Our target was a tetratricopeptide repeat-containing protein from Saccharopolyspora antimicrobica: MQLEEVLASQLQTLGPRDPDTLATRHSLIFLRGLTGDADVAITELEELLTERIAVLGPASPVTLTTRHSLAFFRGQTGDVTGAVSELETVLAAQREIRGDRHPDTLATQQDLEYWRDLN

We started from this 64-residue minibinder: NNSSKKKKRIKLVAIAHVLYFAKQQFENYVYRKDVRGDDDDDDDDADVDVLFELLLVAIELLAD

Predicted starting complex, target first:
């Protein structure tokens, strides 16, 4: 089943702001950005980030995952400073919530080091 | 050759990020099963499709 068909069904049955609808949007944006236009992905992720902050708050795990994706695409398009800024925000929240040794915290730290080395 | 090194680094970061995103989607799937006890086939198919497509992208990045 294609994710576009799933999203269309979720929009009809759950509505545009349901967490499952938003999750499908995130997956579609992410996959399209990887195989297509990263600039479009950045624009769409900024919109999704605004919605997830409004619905679940800035520290929610799904909000942080959105920032992580945004950081990746910004770095891929050459905005390394923007990528670093997003990952620093994510890392600070992950350290507070999960601690320095949690696998998600370590993964974010590793990504941050990769982008900092490109500067 | 800075251009070649930059391309290799971006490829490695892309692979790492694909795996991180796949892990997050899997954890969300497990959470929904635990909280809702939901057997809705449409939701399960979407989660499997996302994981499968992410795996294919990772394989293609490694092949390049």
């Amino acid at each position: 089943m294609q994710l576009e068909e799933v999203l269309a069904s979720q929009l009809q049955t759950l509505g545009p702001r349901d967490p499952d609808t938003l999750a499908t949007r995130h997956s579609l944006i992410f996959l399209r950005g990887l195989t297509g236009d990263a600039d479009v992905a950045i624009t769409e992720l900024e919109e999704l980030l605004t919605e997830r902050i409004a619905v679940l708050g800035p520290a929610s795990p799904v909000t942080l995952t959105t920032r992580h994706s945004l950081a990746f695409f910004r770095g891929q398009t050459g905005d390394v400073t923007g990528a670093v800024s997003e990952l620093e925000t994510v890392l600070a929240a992950q350290r507070e919530i999960r601690g320095d040794r949690h696998p998600d915290t370590l993964a974010t730290q590793q990504d941050l080091e990769y982008w900092r080395d490109l500067n | 050759n800075n251009s070649s090194k930059k391309k290799k680094r971006i490829k490695l970061v892309a692979i790492a990020h694909v795996l991180y995103f796949a892990k997050q989607q899997f954890e969300n799937y497990v959470y929904r099963k635990d909280v809702r006890g939901d057997d809705d086939d449409d939701d399960d198919d979407a989660d499997v499709d996302v994981l499968f497509e992410l795996l294919l992208v990772a394989i293609e990045l490694l092949a390049d």

The site stretched across several target helices, offering aromatic residues such as Phe30, Phe72 and Tyr114, several leucines, and polar groups including Asp20 and Ser27. The starting binder could not be placed on the target with confidence. None of these binders was made or tested, so every structure and binding effect is a prediction.

## Variant 1

Here's what p.Val13Ile/p.Phe21Leu did to the binder: it raised predicted affinity. A credible pose emerged, with both residues on the binder's first helix. Ile13 lay against target Phe72, Asp111 and Tyr114, and Leu21 against target His26 and Phe30. These aliphatic side chains plausibly suited the aromatic surface, though neither was changed alone. This became the current lead.

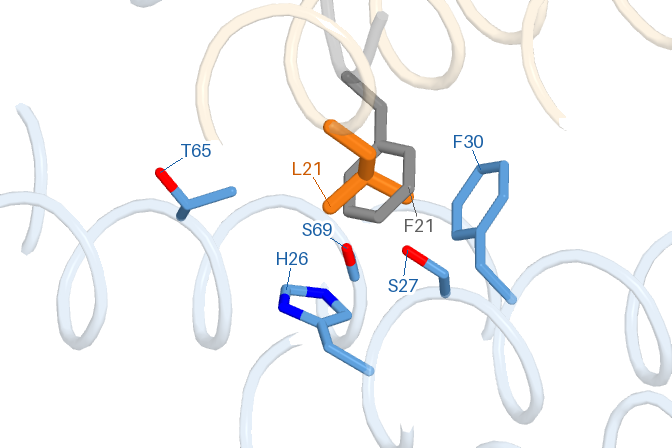
Here is p.Phe21Leu, with the old side chain gray, the new one orange, and target residues including His26 and Phe30 blue. The close-ups each come from a single predicted structure, whose polar contacts are dashed; some don't hold up in repeat predictions, and the text doesn't count them.

## Variant 2

The binder bearing p.Leu21Lys/p.Glu53Leu was predicted to stick far worse than the current lead. Leu21 had rested on target His26 and Phe30, and Glu53, in the second helix, on target Leu3. Now no reliable pose remained. Pushing a charge against those rings was the likelier problem, and we kept neither mutation.

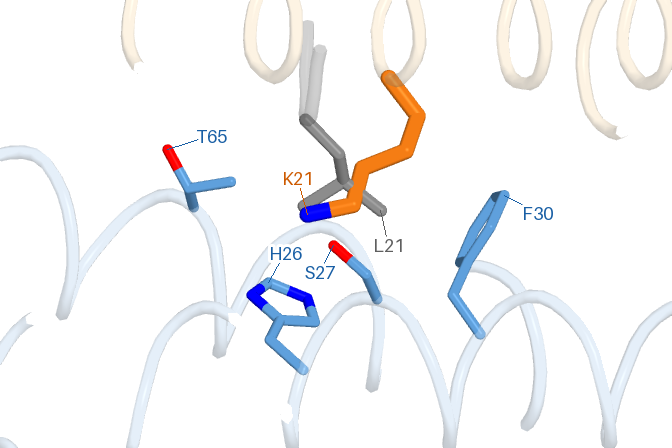
This is p.Leu21Lys beside target His26 and Phe30.

## Variant 3

Following p.Ala14Ser/p.Leu54Ala, the target was expected to be bound far more weakly, so the lead stayed. The pose became uncertain. Previously, binder Ala14 had touched target Phe72, while binder Leu54 had covered target Ser27 and Leu31. Adding a hydroxyl at one position and trimming the other may have weakened hydrophobic packing on both helices.

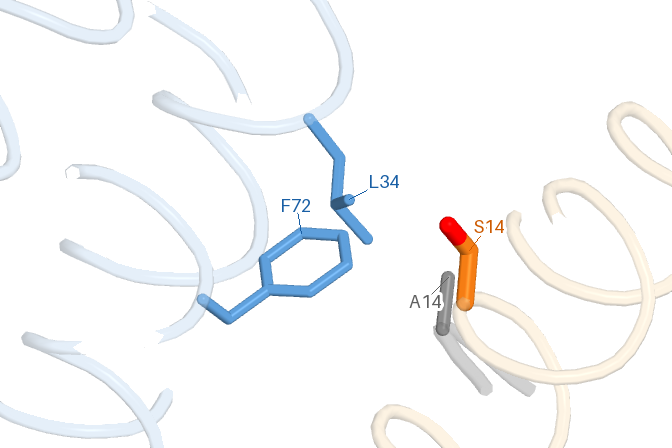
We see p.Ala14Ser with target Leu34 and Phe72.

## Variant 4

The p.Ile13Leu/p.Gln25Arg variant's modelled binding paralleled the current lead's. Leu13 kept isoleucine's partners and added target Trp115. Arg25 hydrogen-bonded to target Thr24, which glutamine had only grazed. Elsewhere, binder Asp49 gained a hydrogen bond to target Gln2, while binder Lys6 left target Leu118. The new contacts brought no net benefit, and the pair was dropped.

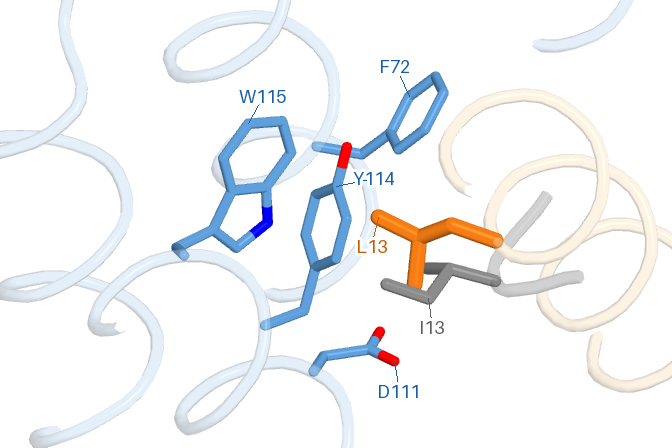
Target Phe72, Asp111, Tyr114 and Trp115 accompany p.Ile13Leu.

## Variant 5

The pair p.Gln24Glu/p.Arg32Lys was neutral for predicted binding and was set aside. On the first helix, Glu24 settled against target Val62, which glutamine had merely brushed. Lys32 preserved arginine's salt bridge to target Asp20, suggesting that either positive side chain could serve. Binder Val50 lost its contact with target Leu3.

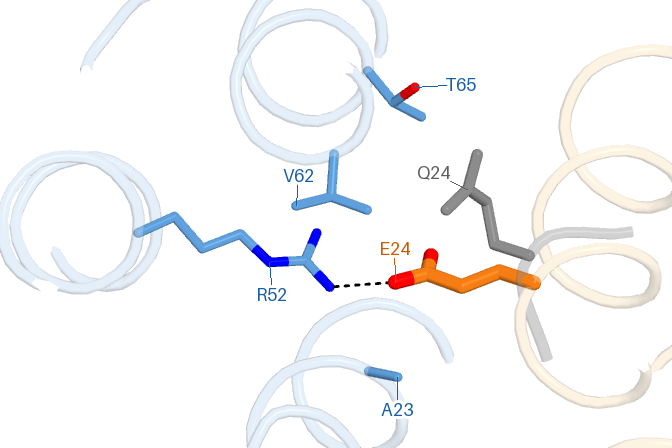
Here is p.Gln24Glu near target Val62 and Thr65.

## Variant 6

Here's what p.Lys6Arg/p.Arg9Lys did: it left computed affinity about the same. Early in the first helix, Arg6 still met target Leu118 but lacked lysine's backbone hydrogen bond with target Tyr114. Binder Lys9 leaned on that tyrosine as arginine had. Both swaps preserved charge and a long side chain, perhaps explaining the tolerance. The lead was unchanged.

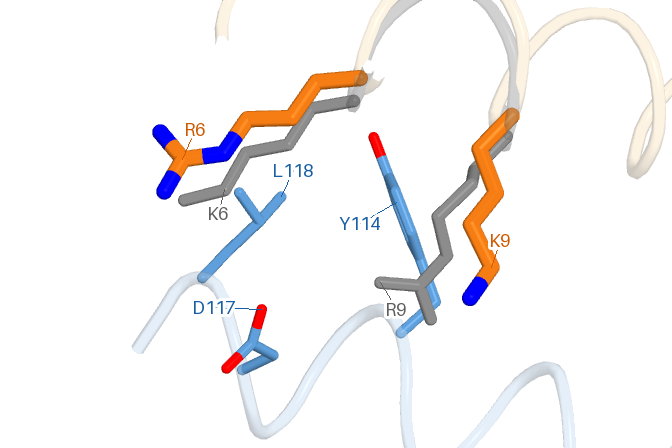
This view shows p.Lys6Arg/p.Arg9Lys with target Tyr114, Asp117 and Leu118.

## Variant 7

The binder bearing p.Asp49Thr/p.Glu53Val was predicted to stick about as well as the current lead, which we retained. In the second helix, Asp49 had skimmed target Gln2, whereas Thr49 packed against target Gln2 and Val6. Val53 maintained contact with target Leu3, although binder Val50 lost it. Neither negative charge appeared essential.

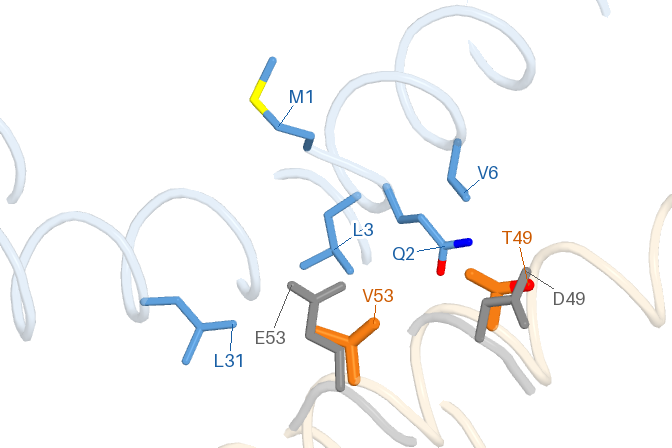
We see p.Asp49Thr/p.Glu53Val beside target Gln2, Leu3 and Val6.

## Variant 8

Following p.Ile10Asp/p.Glu53Asn, predicted binding fell below the current lead's, and the pair was discarded. Binder Ile10 had nestled among target Phe72, Gln76, Tyr114 and Trp115, and binder Glu53 had touched target Leu3. Afterwards there was no dependable pose. Stripping water from a carboxylate in that aromatic cluster would probably be costly, although Asn53 may have contributed.

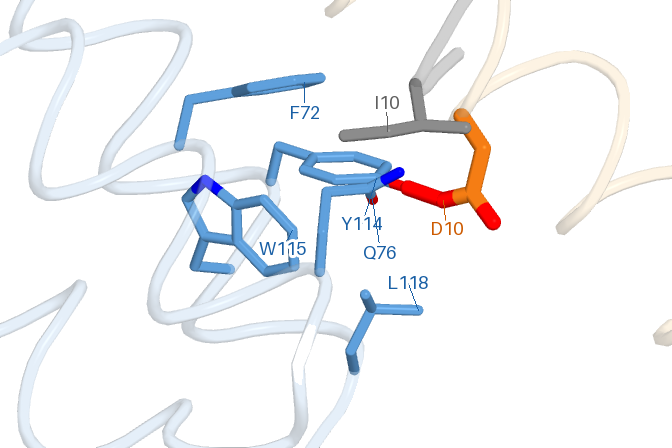
Target Phe72, Gln76, Tyr114 and Trp115 appear with p.Ile10Asp.

## Variant 9

The p.Ile13Gly/p.Glu53Ala variant underperformed the current lead in modelled binding and was also discarded. Its placement became doubtful. Glycine removed the side chain that had met target Phe72, Asp111 and Tyr114, and it may also have loosened the helix. Alanine shortened the side chain facing target Leu3, so the blame could not be assigned cleanly.

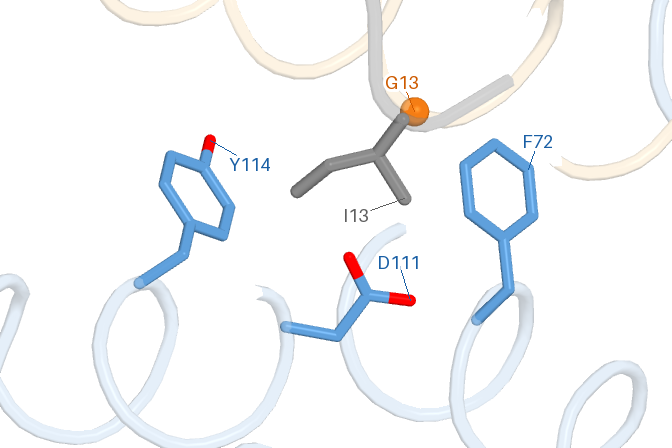
Here is p.Ile13Gly with target Phe72, Asp111 and Tyr114.

## Variant 10

The pair p.Arg9Glu/p.Asp43Tyr was neutral for computed binding, leaving the lead in place. Despite the charge reversal, Glu9 still lay on target Tyr114, so its methylene groups may have mattered more than its tip. In the binder's loop, position 43 merely traded a glancing contact with target Leu14 for one with target Thr13.

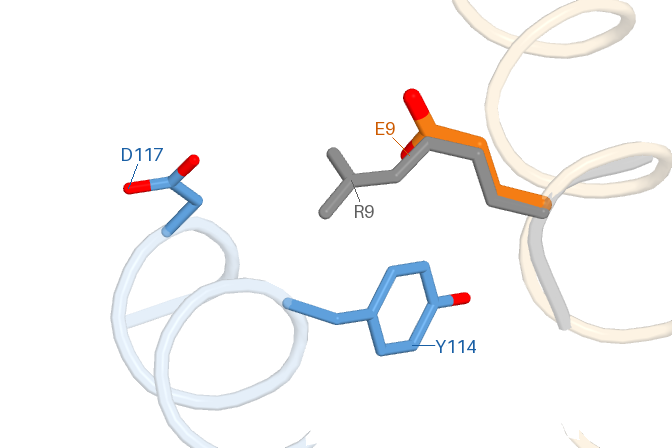
This is p.Arg9Glu near target Tyr114 and Asp117.

## Variant 11

Here's what p.Val18Leu/p.Asn28Leu did: it raised predicted affinity greatly. Both mutations were in the first helix. Leu18 retained valine's contact with target Phe30 and reached on to target Leu34. Leu28 packed against target Pro19 and Asp20, which asparagine had scarcely met, and binder Gln25 settled onto target Ala23. Together, the leucines probably filled gaps with nonpolar surface. This became the current lead.

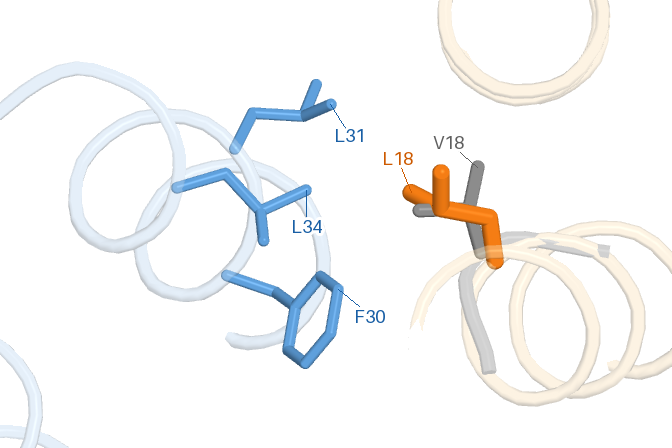
We see p.Val18Leu beside target Phe30, Leu31 and Leu34.

## Variant 12

The binder bearing p.Tyr20Ile/p.Gln25His was predicted to stick better than the current lead. Midway along the first helix, Ile20 rested on target Asp104, which tyrosine had only brushed. Gln25 had simply leaned on target Ala23. His25 packed against target Ala23 and Thr24, and hydrogen-bonded to that alanine's backbone and to target Ser27. Binder Arg9 also gained a salt bridge to target Asp117.

Histidine's flat ring can both donate and accept hydrogen bonds, which may have suited this partly polar patch, but the gain belonged to the pair. Both mutations were carried forward.

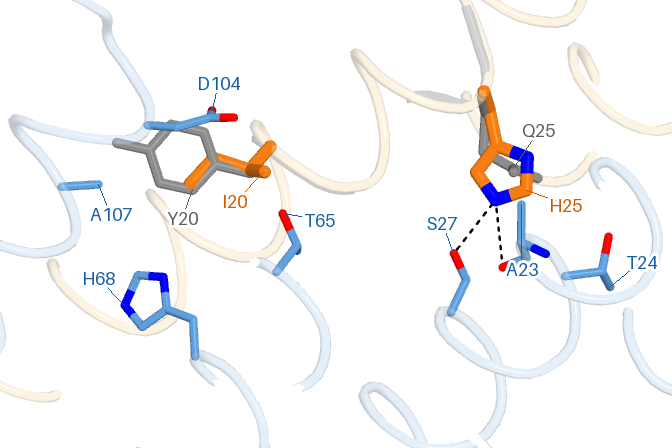
Here is p.Tyr20Ile/p.Gln25His with target Ala23, Thr24, Ser27 and Asp104.

## Variant 13

Following p.Asp43Val/p.Glu53Val, the target was expected to be bound about as well as before, and the lead stood. Binder loop position 43 had no lasting target contact with either side chain. Val53 met target Leu3 just as glutamate had, again suggesting that this contact needed no charge.

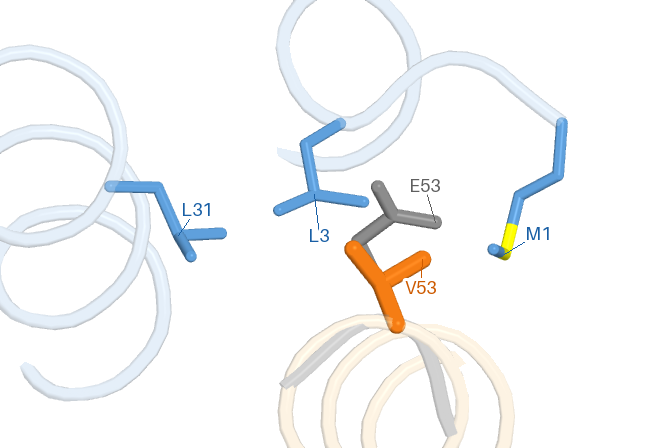
Target Met1, Leu3 and Leu31 are drawn with p.Glu53Val.

## Variant 14

The p.Gln24Glu/p.Asp47Ser variant's predicted binding paralleled the current lead's. Gln24 had packed against and hydrogen-bonded to target Thr65. Glu24 instead touched target Ala23 and Val62 and formed a salt bridge with target Arg52. In the second helix, Ser47 replaced a close approach of like charges with a hydrogen bond to target Asp20. The contacts did not explain why this brought no gain, and we kept the lead.

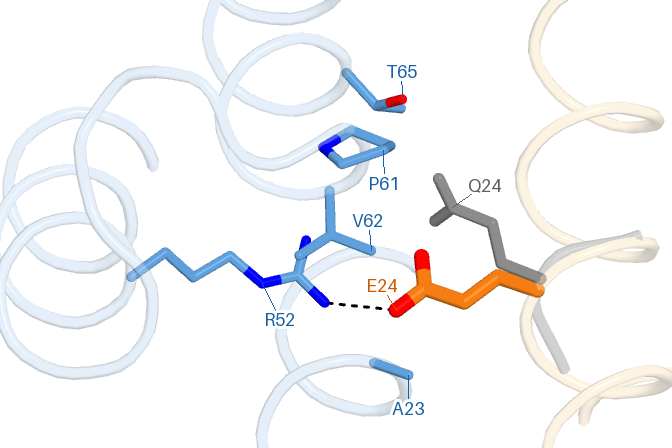
This is p.Gln24Glu among target Ala23, Arg52, Val62 and Thr65.

## Variant 15

The pair p.Ala16Ser/p.Gln24Glu was neutral for modelled binding and was not adopted. Binder Ala16 had made no consistent contact, and serine only grazed target Ala107. Glu24 again exchanged target Thr65 for target Ala23, Val62 and Arg52. The salt bridge may simply have offset the lost hydrogen bond.

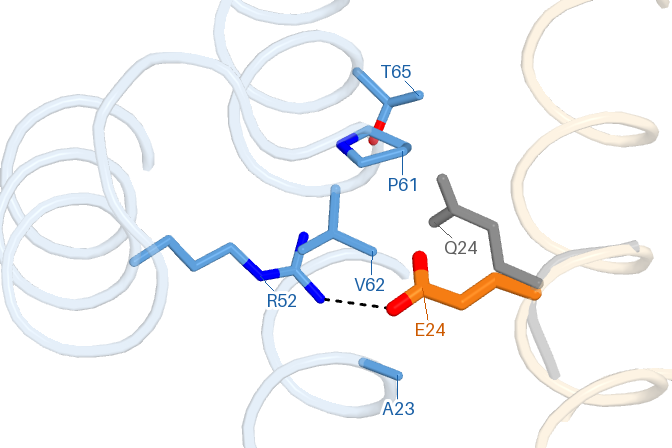
We see p.Gln24Glu with target Arg52, Val62 and Thr65.

## Variant 16

Here's what p.Gln24Arg/p.Leu54His did: it sharply lowered predicted affinity. Arg24 lost the contacts with target Thr65 and approached the like charge of target Arg98. His54 hydrogen-bonded to target Ser27 but gave up leucine's packing on that serine and target Leu31.

Elsewhere, binder Leu18 and Val50 gained contacts with target Leu31 and Val6, respectively, and binder Lys23 formed a salt bridge with target Asp104. Repulsion, lost packing or both apparently outweighed these additions. The lead stayed.

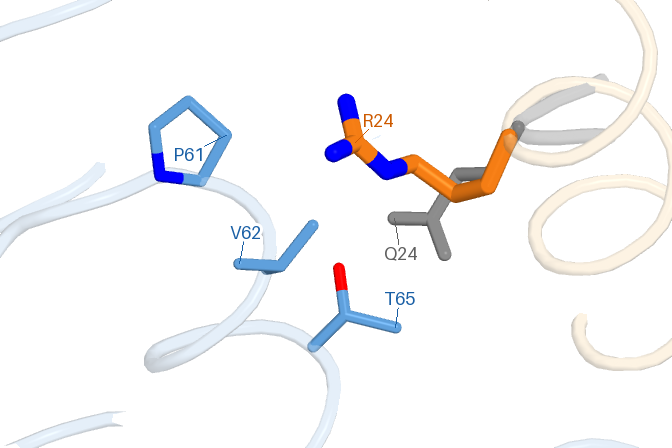
Here is p.Gln24Arg near target Pro61, Val62 and Thr65.

## Variant 17

The binder bearing p.Gln24Glu/p.Glu53Val was predicted to stick about as well as the current lead and did not replace it. Glu24 once more left target Thr65 for packing on target Ala23 and Val62 and a salt bridge to target Arg52. Val53 stayed on target Leu3, and binder Lys23 paired with target Asp104. Salt bridges compete with water, which may explain their small return.

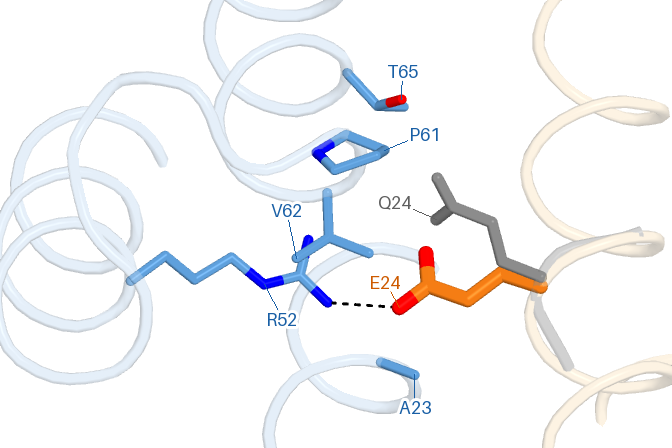
Target Ala23, Arg52, Val62 and Thr65 appear with p.Gln24Glu.

## What this target wants

The best design was variant 12, with predicted binding far better than the start's. It carried p.Val13Ile/p.Val18Leu/p.Tyr20Ile/p.Phe21Leu/p.Gln25His/p.Asn28Leu.

Its sequence was: NNSSKKKKRIKLIAIAHLLILAKQHFELYVYRKDVRGDDDDDDDDADVDVLFELLLVAIELLAD

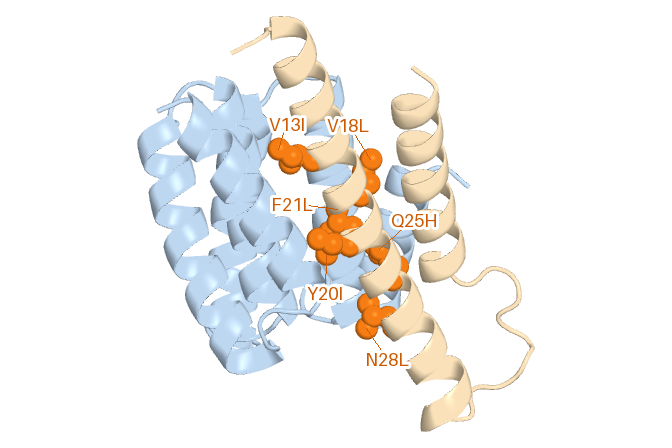
The whole complex shows the target in pale blue, the binder in pale orange, and side chains changed from the start as orange spheres.

The predictions favored an aliphatic stripe along the binder's first helix. Ile10, isoleucine or leucine at 13, and Ala14 covered the region around target Phe72 and Tyr114. Binder Leu18 and Leu21 met target Phe30, as did the unvaried binder His17, which also hydrogen-bonded to target Ser69. Binder Ile20 and Leu28 extended the packing, and Leu54 on the second helix covered target Ser27 and Leu31.

Among polar binder positions, the favored design had His25 for combined packing and hydrogen bonding. Glutamine or glutamate served at 24, and arginine or lysine at 32, opposite target Asp20. Binder positions 6, 9, 16, 43, 47 and 49 tolerated the changes tried, and 53 accepted valine.

Since mutations came in pairs, the cautions are inferences. The predictions argued against charge at binder positions 10 and 21, glycine at 13, serine at 14, arginine at 24, and a small or polar residue at 54. They favored close nonpolar packing, while extra hydrogen bonds or salt bridges often left predicted binding where it was.